A nanobody against a DUF7736 domain-containing protein

The starting design was a nanobody (VHH) with this sequence: EVQLLESGGGEVQPGGSLRLSCAASGFTVSGSNVSWYRQAPGKQREWVSVITRNGIIFYAESVKGRFTISRDNAKNTLYLQMSSLRAEDTAVYYCAKGASSVSDGDMYWGQGTLVTVKP

Its target was a DUF7736 domain-containing protein, possibly a single domain of it: MSKRLTKEQAIIVTGFTGRTACGFSLFHEDVEKRLGRPVWTHEFGNKEFSEQLRDLYREDYLAICYSEEEAE

Predicted structure:
């Protein structure tokens, strides 16, 4: 069995934590689909934009977190 | 189900104006990032404008000052007011809803409405 993140999990970890878990091209495409606009590469270096991304991916991230109650 | 229905396309002279509408159902326009794209014959689809759920508006450089995006939350409708139209604005115009999450990661598209600016 693979121990690697799924594609979706890798995008989520990258967006919420800022720690690269997938290729930039894959992550960039997901961001553009979520925001409904083109996003330039240099925007990813902006602190306010990075905070927006963390907020954008927060619910996705929480949905993949281990939960003792849901594991039952 | 998410549905988007564009209308208001037609033929117009250079320098003319048109207003496009996009009636949305299955989601609220005010709760989503909603956008306009266009596709000219033989070209790839290109982004035109977006209004974010927080009400922030962005435009492609080619349309700034000529196009105005807006929404009517009571009618659940997105608009694009086009003025000073040029031949290069001829295209099928699509409205779109931004993806909701990574797992529901598809954009939703309308059928398109044709805008023709006569030479």
């Amino acid at each position: 069995m693979s121990k690697r993140l799924t594609k979706e999990q890798a995008i989520i970890v990258t967006g919420f934590t800022g720690r690269t878990a997938c290729g930039f091209s894959l992550f960039h495409e997901d961001v553009e689909k979520r925001l409904g606009r083109p996003v330039w590469t240099h925007e990813f270096g902006n602190k306010e934009f990075s905070e927006q991304l963390r907020d954008l991916y927060r619910e996705d991230y929480l949905a993949i977190c281990y939960s003792e109650e849901e594991a039952e | 189900e998410v549905q988007l229905l564009e209308s208001g396309g037609g033929e117009v002279q250079p320098g003319g104006s048109l207003r496009l509408s996009c009636a949305a159902s299955g989601f609220t326009v005010s709760g989503s990032n909603v956008s306009w794209y266009r596709q000219a014959p033989g070209k790839q689809r290109e982004w035109v404008s977006v209004i974010t759920r927080n009400g922030i508006i962005f435009y492609a450089e080619s349309v700034k000052g000529r196009f105005t995006i807006s929404r009517d939350n009571a009618k659940n409708t997105l608009y694009l007011q086009m003025s000073s139209l040029r031949a290069e604005d001829t295209a099928v115009y699509y409205c779109a809803k931004g993806a909701s999450s990574v797992s529901d990661g598809d954009m939703y598209w309308g059928q398109g409405t044709l805008v023709t600016v006569k030479p």

All structures and outcomes here were computed, and no affinity was measured. Residues are numbered sequentially along each chain, not by an antibody scheme.

The nanobody sat against a helix end and the following loop, target K33 to P38. Binder N33, in CDR1, hydrogen-bonded to the backbone of target R34 and touched L35. Framework W47 bonded to the backbone of target G36 and lay against R37 and P38, while CDR2 residues V50 and F58 met the same loop. In CDR3, A99 made a backbone-to-backbone hydrogen bond with target K33, and V102 rested on target E8, I11 and I12, its backbone bonded to D60. All swaps below were in the binder.

1. Swapping S to T at position 100, S to G at 103 and G to S at 105 reduced predicted binding. The original residues had only grazed target R34, E8 and K33, respectively, and the variant could not be placed with confidence. Moving a glycine may have changed the shapes open to CDR3, but no single swap could be blamed. The starting design remained the incumbent, or best so far.

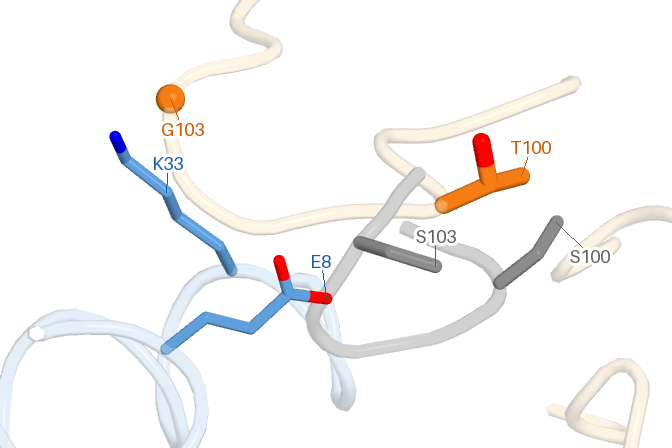
S to T at position 100 and S to G at 103 near target E8 and K33, with old side chains gray, new ones orange and target residues blue. Throughout, dashed lines are the polar contacts of just the one model drawn; the text goes by what most predictions agree on, which may be fewer bonds.

2. With N to D at position 33, the design scored below the incumbent. The asparagine had bonded to the backbone of target R34 and touched L35; the aspartate variant had no reliable pose. Aspartate is similar in shape but charged, and lacks the amide's hydrogen-bond donor, which this site may have needed.

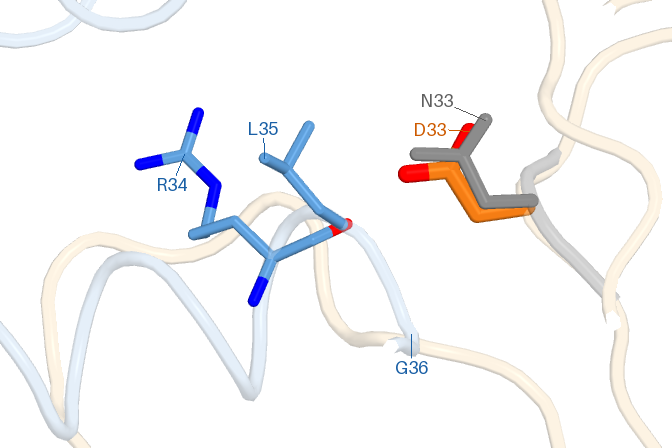
N to D at position 33, laid onto the earlier pose beside target R34, L35 and G36.

3. The swap of A to Q at position 99 was inferior by the score. Alanine had lain against target K33 and R34, its backbone bonded to K33. No dependable pose emerged for glutamine, whose flexible, polar side chain perhaps suited this close packing poorly.

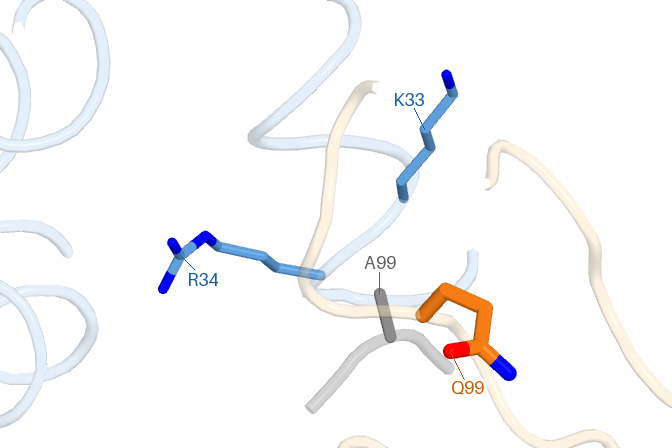
A to Q at position 99, with target K33 and R34.

4. Pairing A to I at position 99 with V to I at 102 brought a predicted gain. Binder I99 kept alanine's contacts, while I102 kept valine's and added packing against target D60. Binder S101 also gained a hydrogen bond to D60. Larger aliphatic side chains plausibly filled the interface better, although neither swap was tested alone. Both were carried forward.

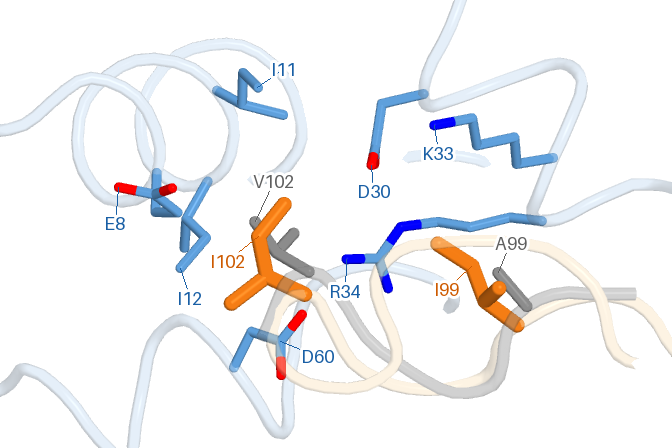
A to I at position 99 and V to I at 102, among target E8, I11, I12, K33, R34 and D60.

5. This round combined I to W at position 99, S to Q at 101 and M to Y at 107, and scored far below the incumbent. Binder I99 and M107 had both leaned on target K33, and S101 had bonded to target D60. Two aromatic side chains may have crowded the helix end, but without a trustworthy pose the cause stayed uncertain.

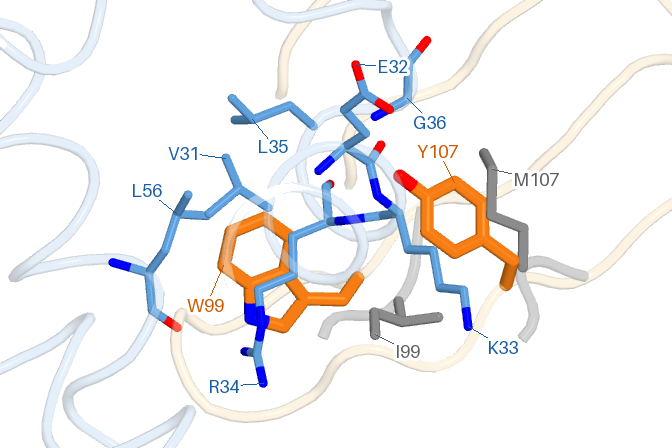
I to W at position 99 and M to Y at 107, overlaid on the earlier pose around target K33, R34, L35 and G36.

6. Changing I to V at position 99, S to Y at 100 and S to L at 101 produced a large predicted loss. The variant's placement was unresolved. Valine offered less surface to target K33 and R34, tyrosine added bulk where serine had just brushed R34, and leucine's side chain could not hydrogen-bond to target D60. Any of these might have contributed.

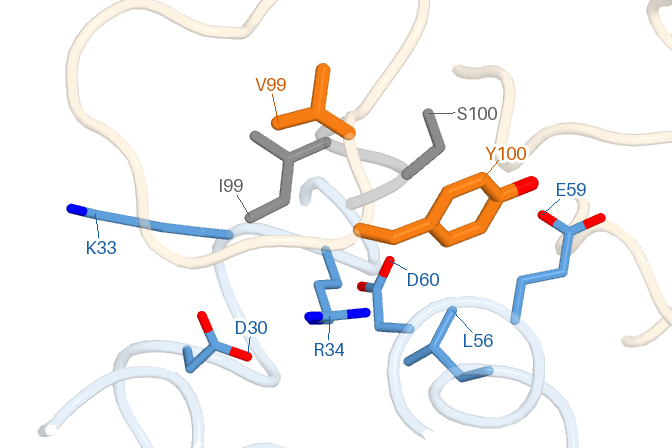
I to V at position 99 and S to Y at 100, near target K33, R34, E59 and D60.

7. Predicted binding was reduced by I to R at position 102. Arginine still touched target E8 and I11 and formed a salt bridge with D30, but gave up the packing on I12 and D60 and the backbone bond to D60. The new charge pair apparently did not repay the loss of a close aliphatic fit.

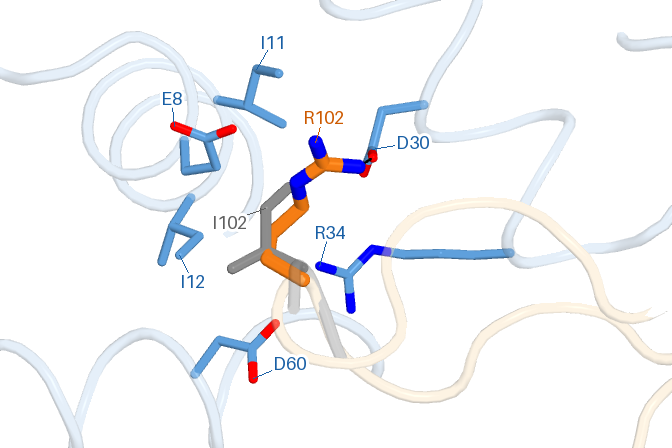
I to R at position 102, with target E8, I11, I12, D30 and D60.

8. The single swap of M to E at position 107 was far inferior by the score. Methionine had rested against target K33. Although glutamate might seem a natural partner for lysine, no convincing pose was found. Much of a lysine side chain is hydrocarbon, and methionine may have matched that surface better.

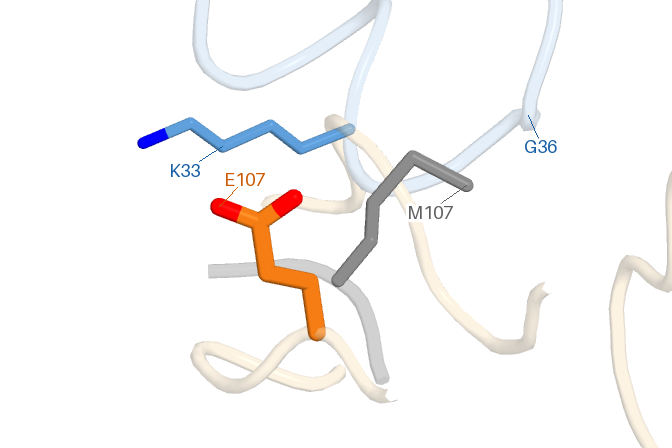
M to E at position 107, superimposed on the earlier pose beside target K33 and G36.

9. With S to R at position 101, predicted binding improved. Serine had hydrogen-bonded to target D60, whereas arginine lay along both E59 and D60 and formed a salt bridge with E59. Its reach and positive charge probably suited this pair of acidic helix residues. The variant became the incumbent.

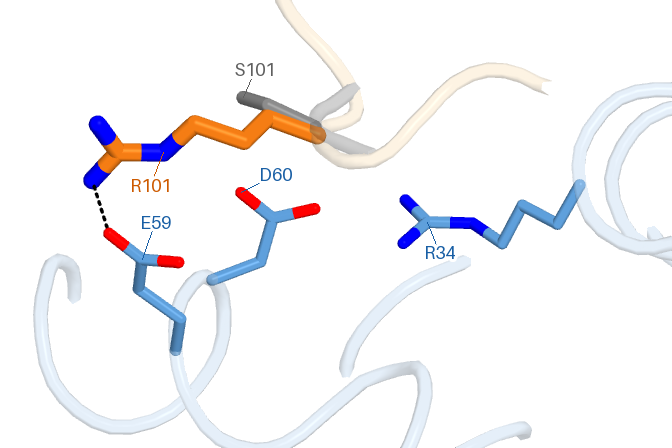
S to R at position 101, with target R34, E59 and D60.

10. Swapping R to G at position 101 and M to P at 107 greatly reduced predicted binding. Glycine removed the side chain that had paired with target E59, and proline replaced the one that had leaned on target K33. Both could also have altered the shape of CDR3. The variant could not be positioned reliably, and the two effects were not separable.

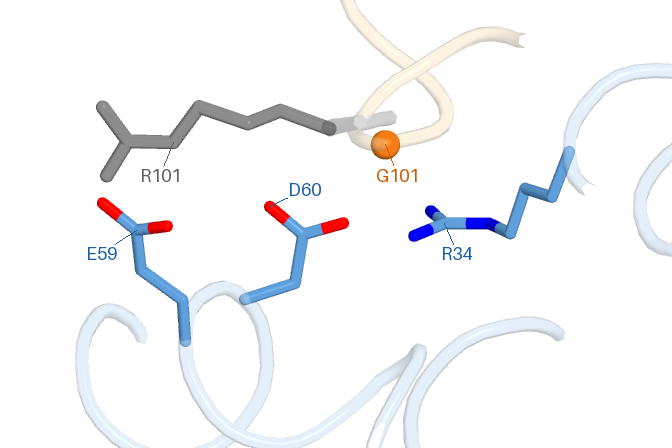
R to G at position 101, laid onto the earlier pose near target R34, E59 and D60.

11. Three swaps, T to S at position 28, F to Y at 58 and S to T at 100, left predicted binding essentially unchanged. Position 28 had no persistent contact before or after, tyrosine met target R37 as phenylalanine had, and threonine kept the backbone bond that serine by now made to target R34. With these contacts preserved, little change was understandable. The swaps were not retained.

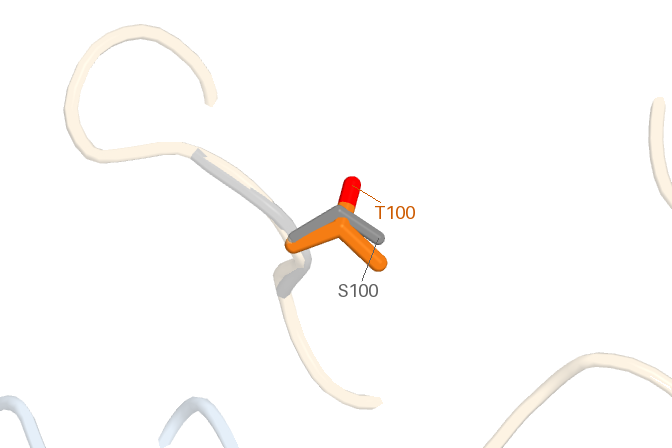
S to T at position 100, with no target residue close enough to be drawn.

12. A design with I to P at position 99 scored far below the incumbent. Isoleucine had packed against target K33 and R34 and shared a backbone hydrogen bond with K33. Proline has no backbone NH and restricts the chain's geometry, so it may have disrupted that pairing, though no firm pose was available to show it.

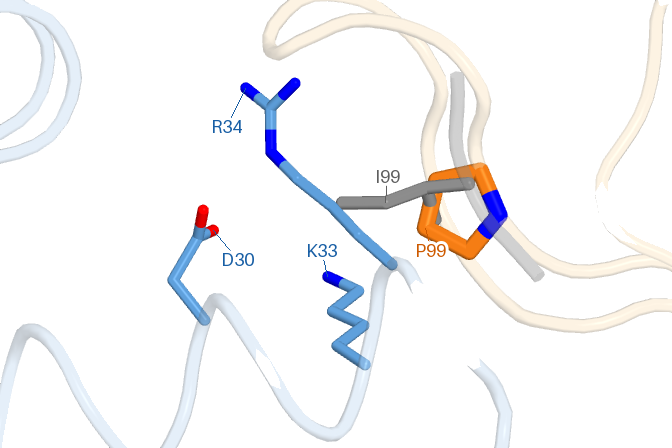
I to P at position 99, with target D30, K33 and R34.

13. Together, G to Q at position 98 and S to D at 100 gave a large predicted loss. Glycine had skimmed target K33 and R34, and the serine backbone had bonded to R34. How the variant sat was uncertain. A side chain at 98 may have lacked room, or the new charge at 100 may have disturbed the loop.

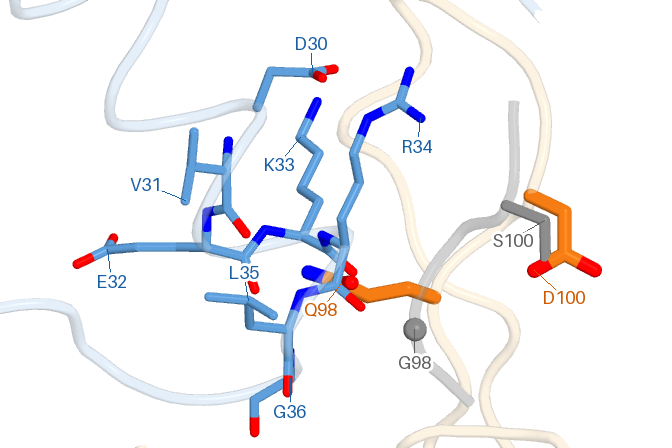
G to Q at position 98 and S to D at 100, overlaid on the earlier pose along target D30 to G36.

14. The combination of S to G at position 35, G to V at 98 and D to G at 106 was far inferior by the score. Position 35 lost a hydrogen bond to the backbone of target G36, position 106 lost its light touch on target K33, and valine pressed against target R34 and G36. Elsewhere, binder W47 lost its bond to G36, V50 its packing there, and N33 its packing on target L35. New contacts joined binder Y37, R53 and I56 to target G36, E59 and Q52, respectively. The nanobody seemed to have shifted into a less favorable seat.

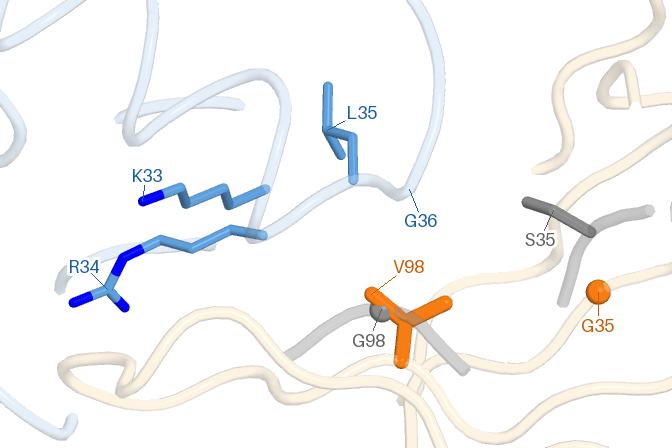
G to V at position 98 and S to G at 35, with target K33, R34, L35 and G36.

15. Changing G to T at position 31, T to L at 52 and F to Y at 58 gave a design that scored above the incumbent. Leucine reached target L35, where threonine had made no lasting contact. Position 31 still had no steady partner, and position 58 stayed against target R37. The leucine pair was the likeliest explanation, though it was not isolated. All three swaps were kept.

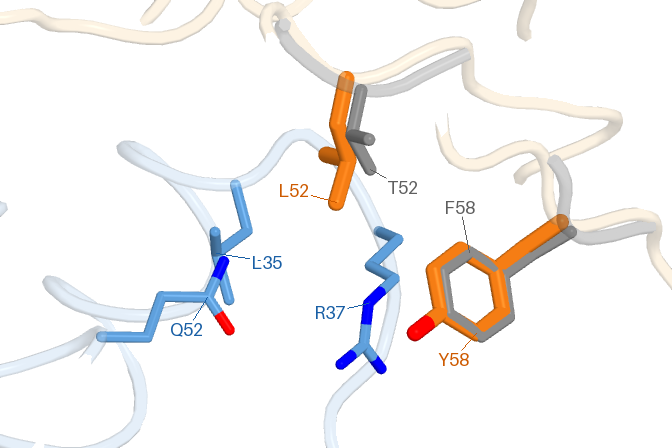
T to L at position 52 and F to Y at 58, near target L35, R37 and Q52.

16. The swap of M to E at position 107, now made in this incumbent, gave a predicted loss. Methionine had touched target K33 and G36; glutamate kept only the K33 contact and formed no salt bridge. Binder S35 also lost its bond to the G36 backbone. The penalty was smaller than in round 8, but again suggested that nonpolar packing served better here than an opposite charge.

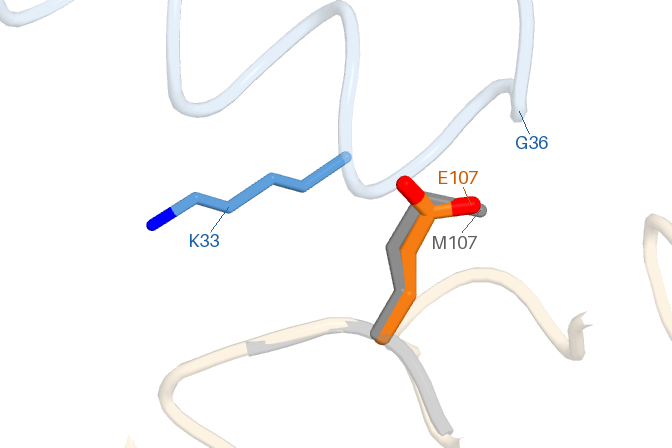
M to E at position 107, with target K33 and G36.

The best design came from round 15 and had this sequence: EVQLLESGGGEVQPGGSLRLSCAASGFTVSTSNVSWYRQAPGKQREWVSVILRNGIIYYAESVKGRFTISRDNAKNTLYLQMSSLRAEDTAVYYCAKGISRISDGDMYWGQGTLVTVKP

It carried T31, L52, Y58, I99, R101 and I102 and scored far above the start. Its interface was predicted with moderate confidence.

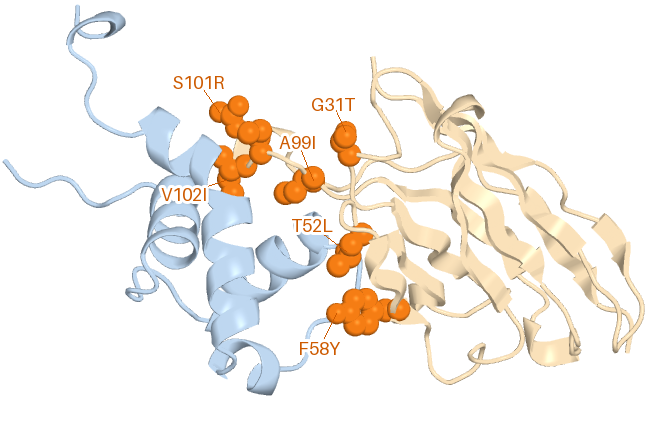
The whole final complex, with the target pale blue, the binder pale orange and side chains that differ from the start as orange spheres.

The predictions favored a binder that held the target's backbone at K33, R34 and G36 through hydrogen bonds from binder N33, S35 and W47 and from the CDR3 backbone at 99, 100 and 105. Around those bonds they favored nonpolar packing: isoleucine at 99 against target K33 and R34, methionine at 107 against K33 and G36, leucine at 52 against L35, and isoleucine at 102 against I11 and I12. The gains at 52, 99 and 102 were seen only in combinations. Either F or Y at 58 covered target R37, and arginine at 101 supplied the useful charge, forming salt bridges with both target E59 and D60 in the final model.

The predictions disfavored aspartate at binder position 33, glutamine or proline at 99, arginine at 102 and glutamate at 107. Replacing binder G98 also fared badly, though always alongside other swaps. Added charge was favored where it came with more packing, and disfavored where existing packing and backbone bonds were lost.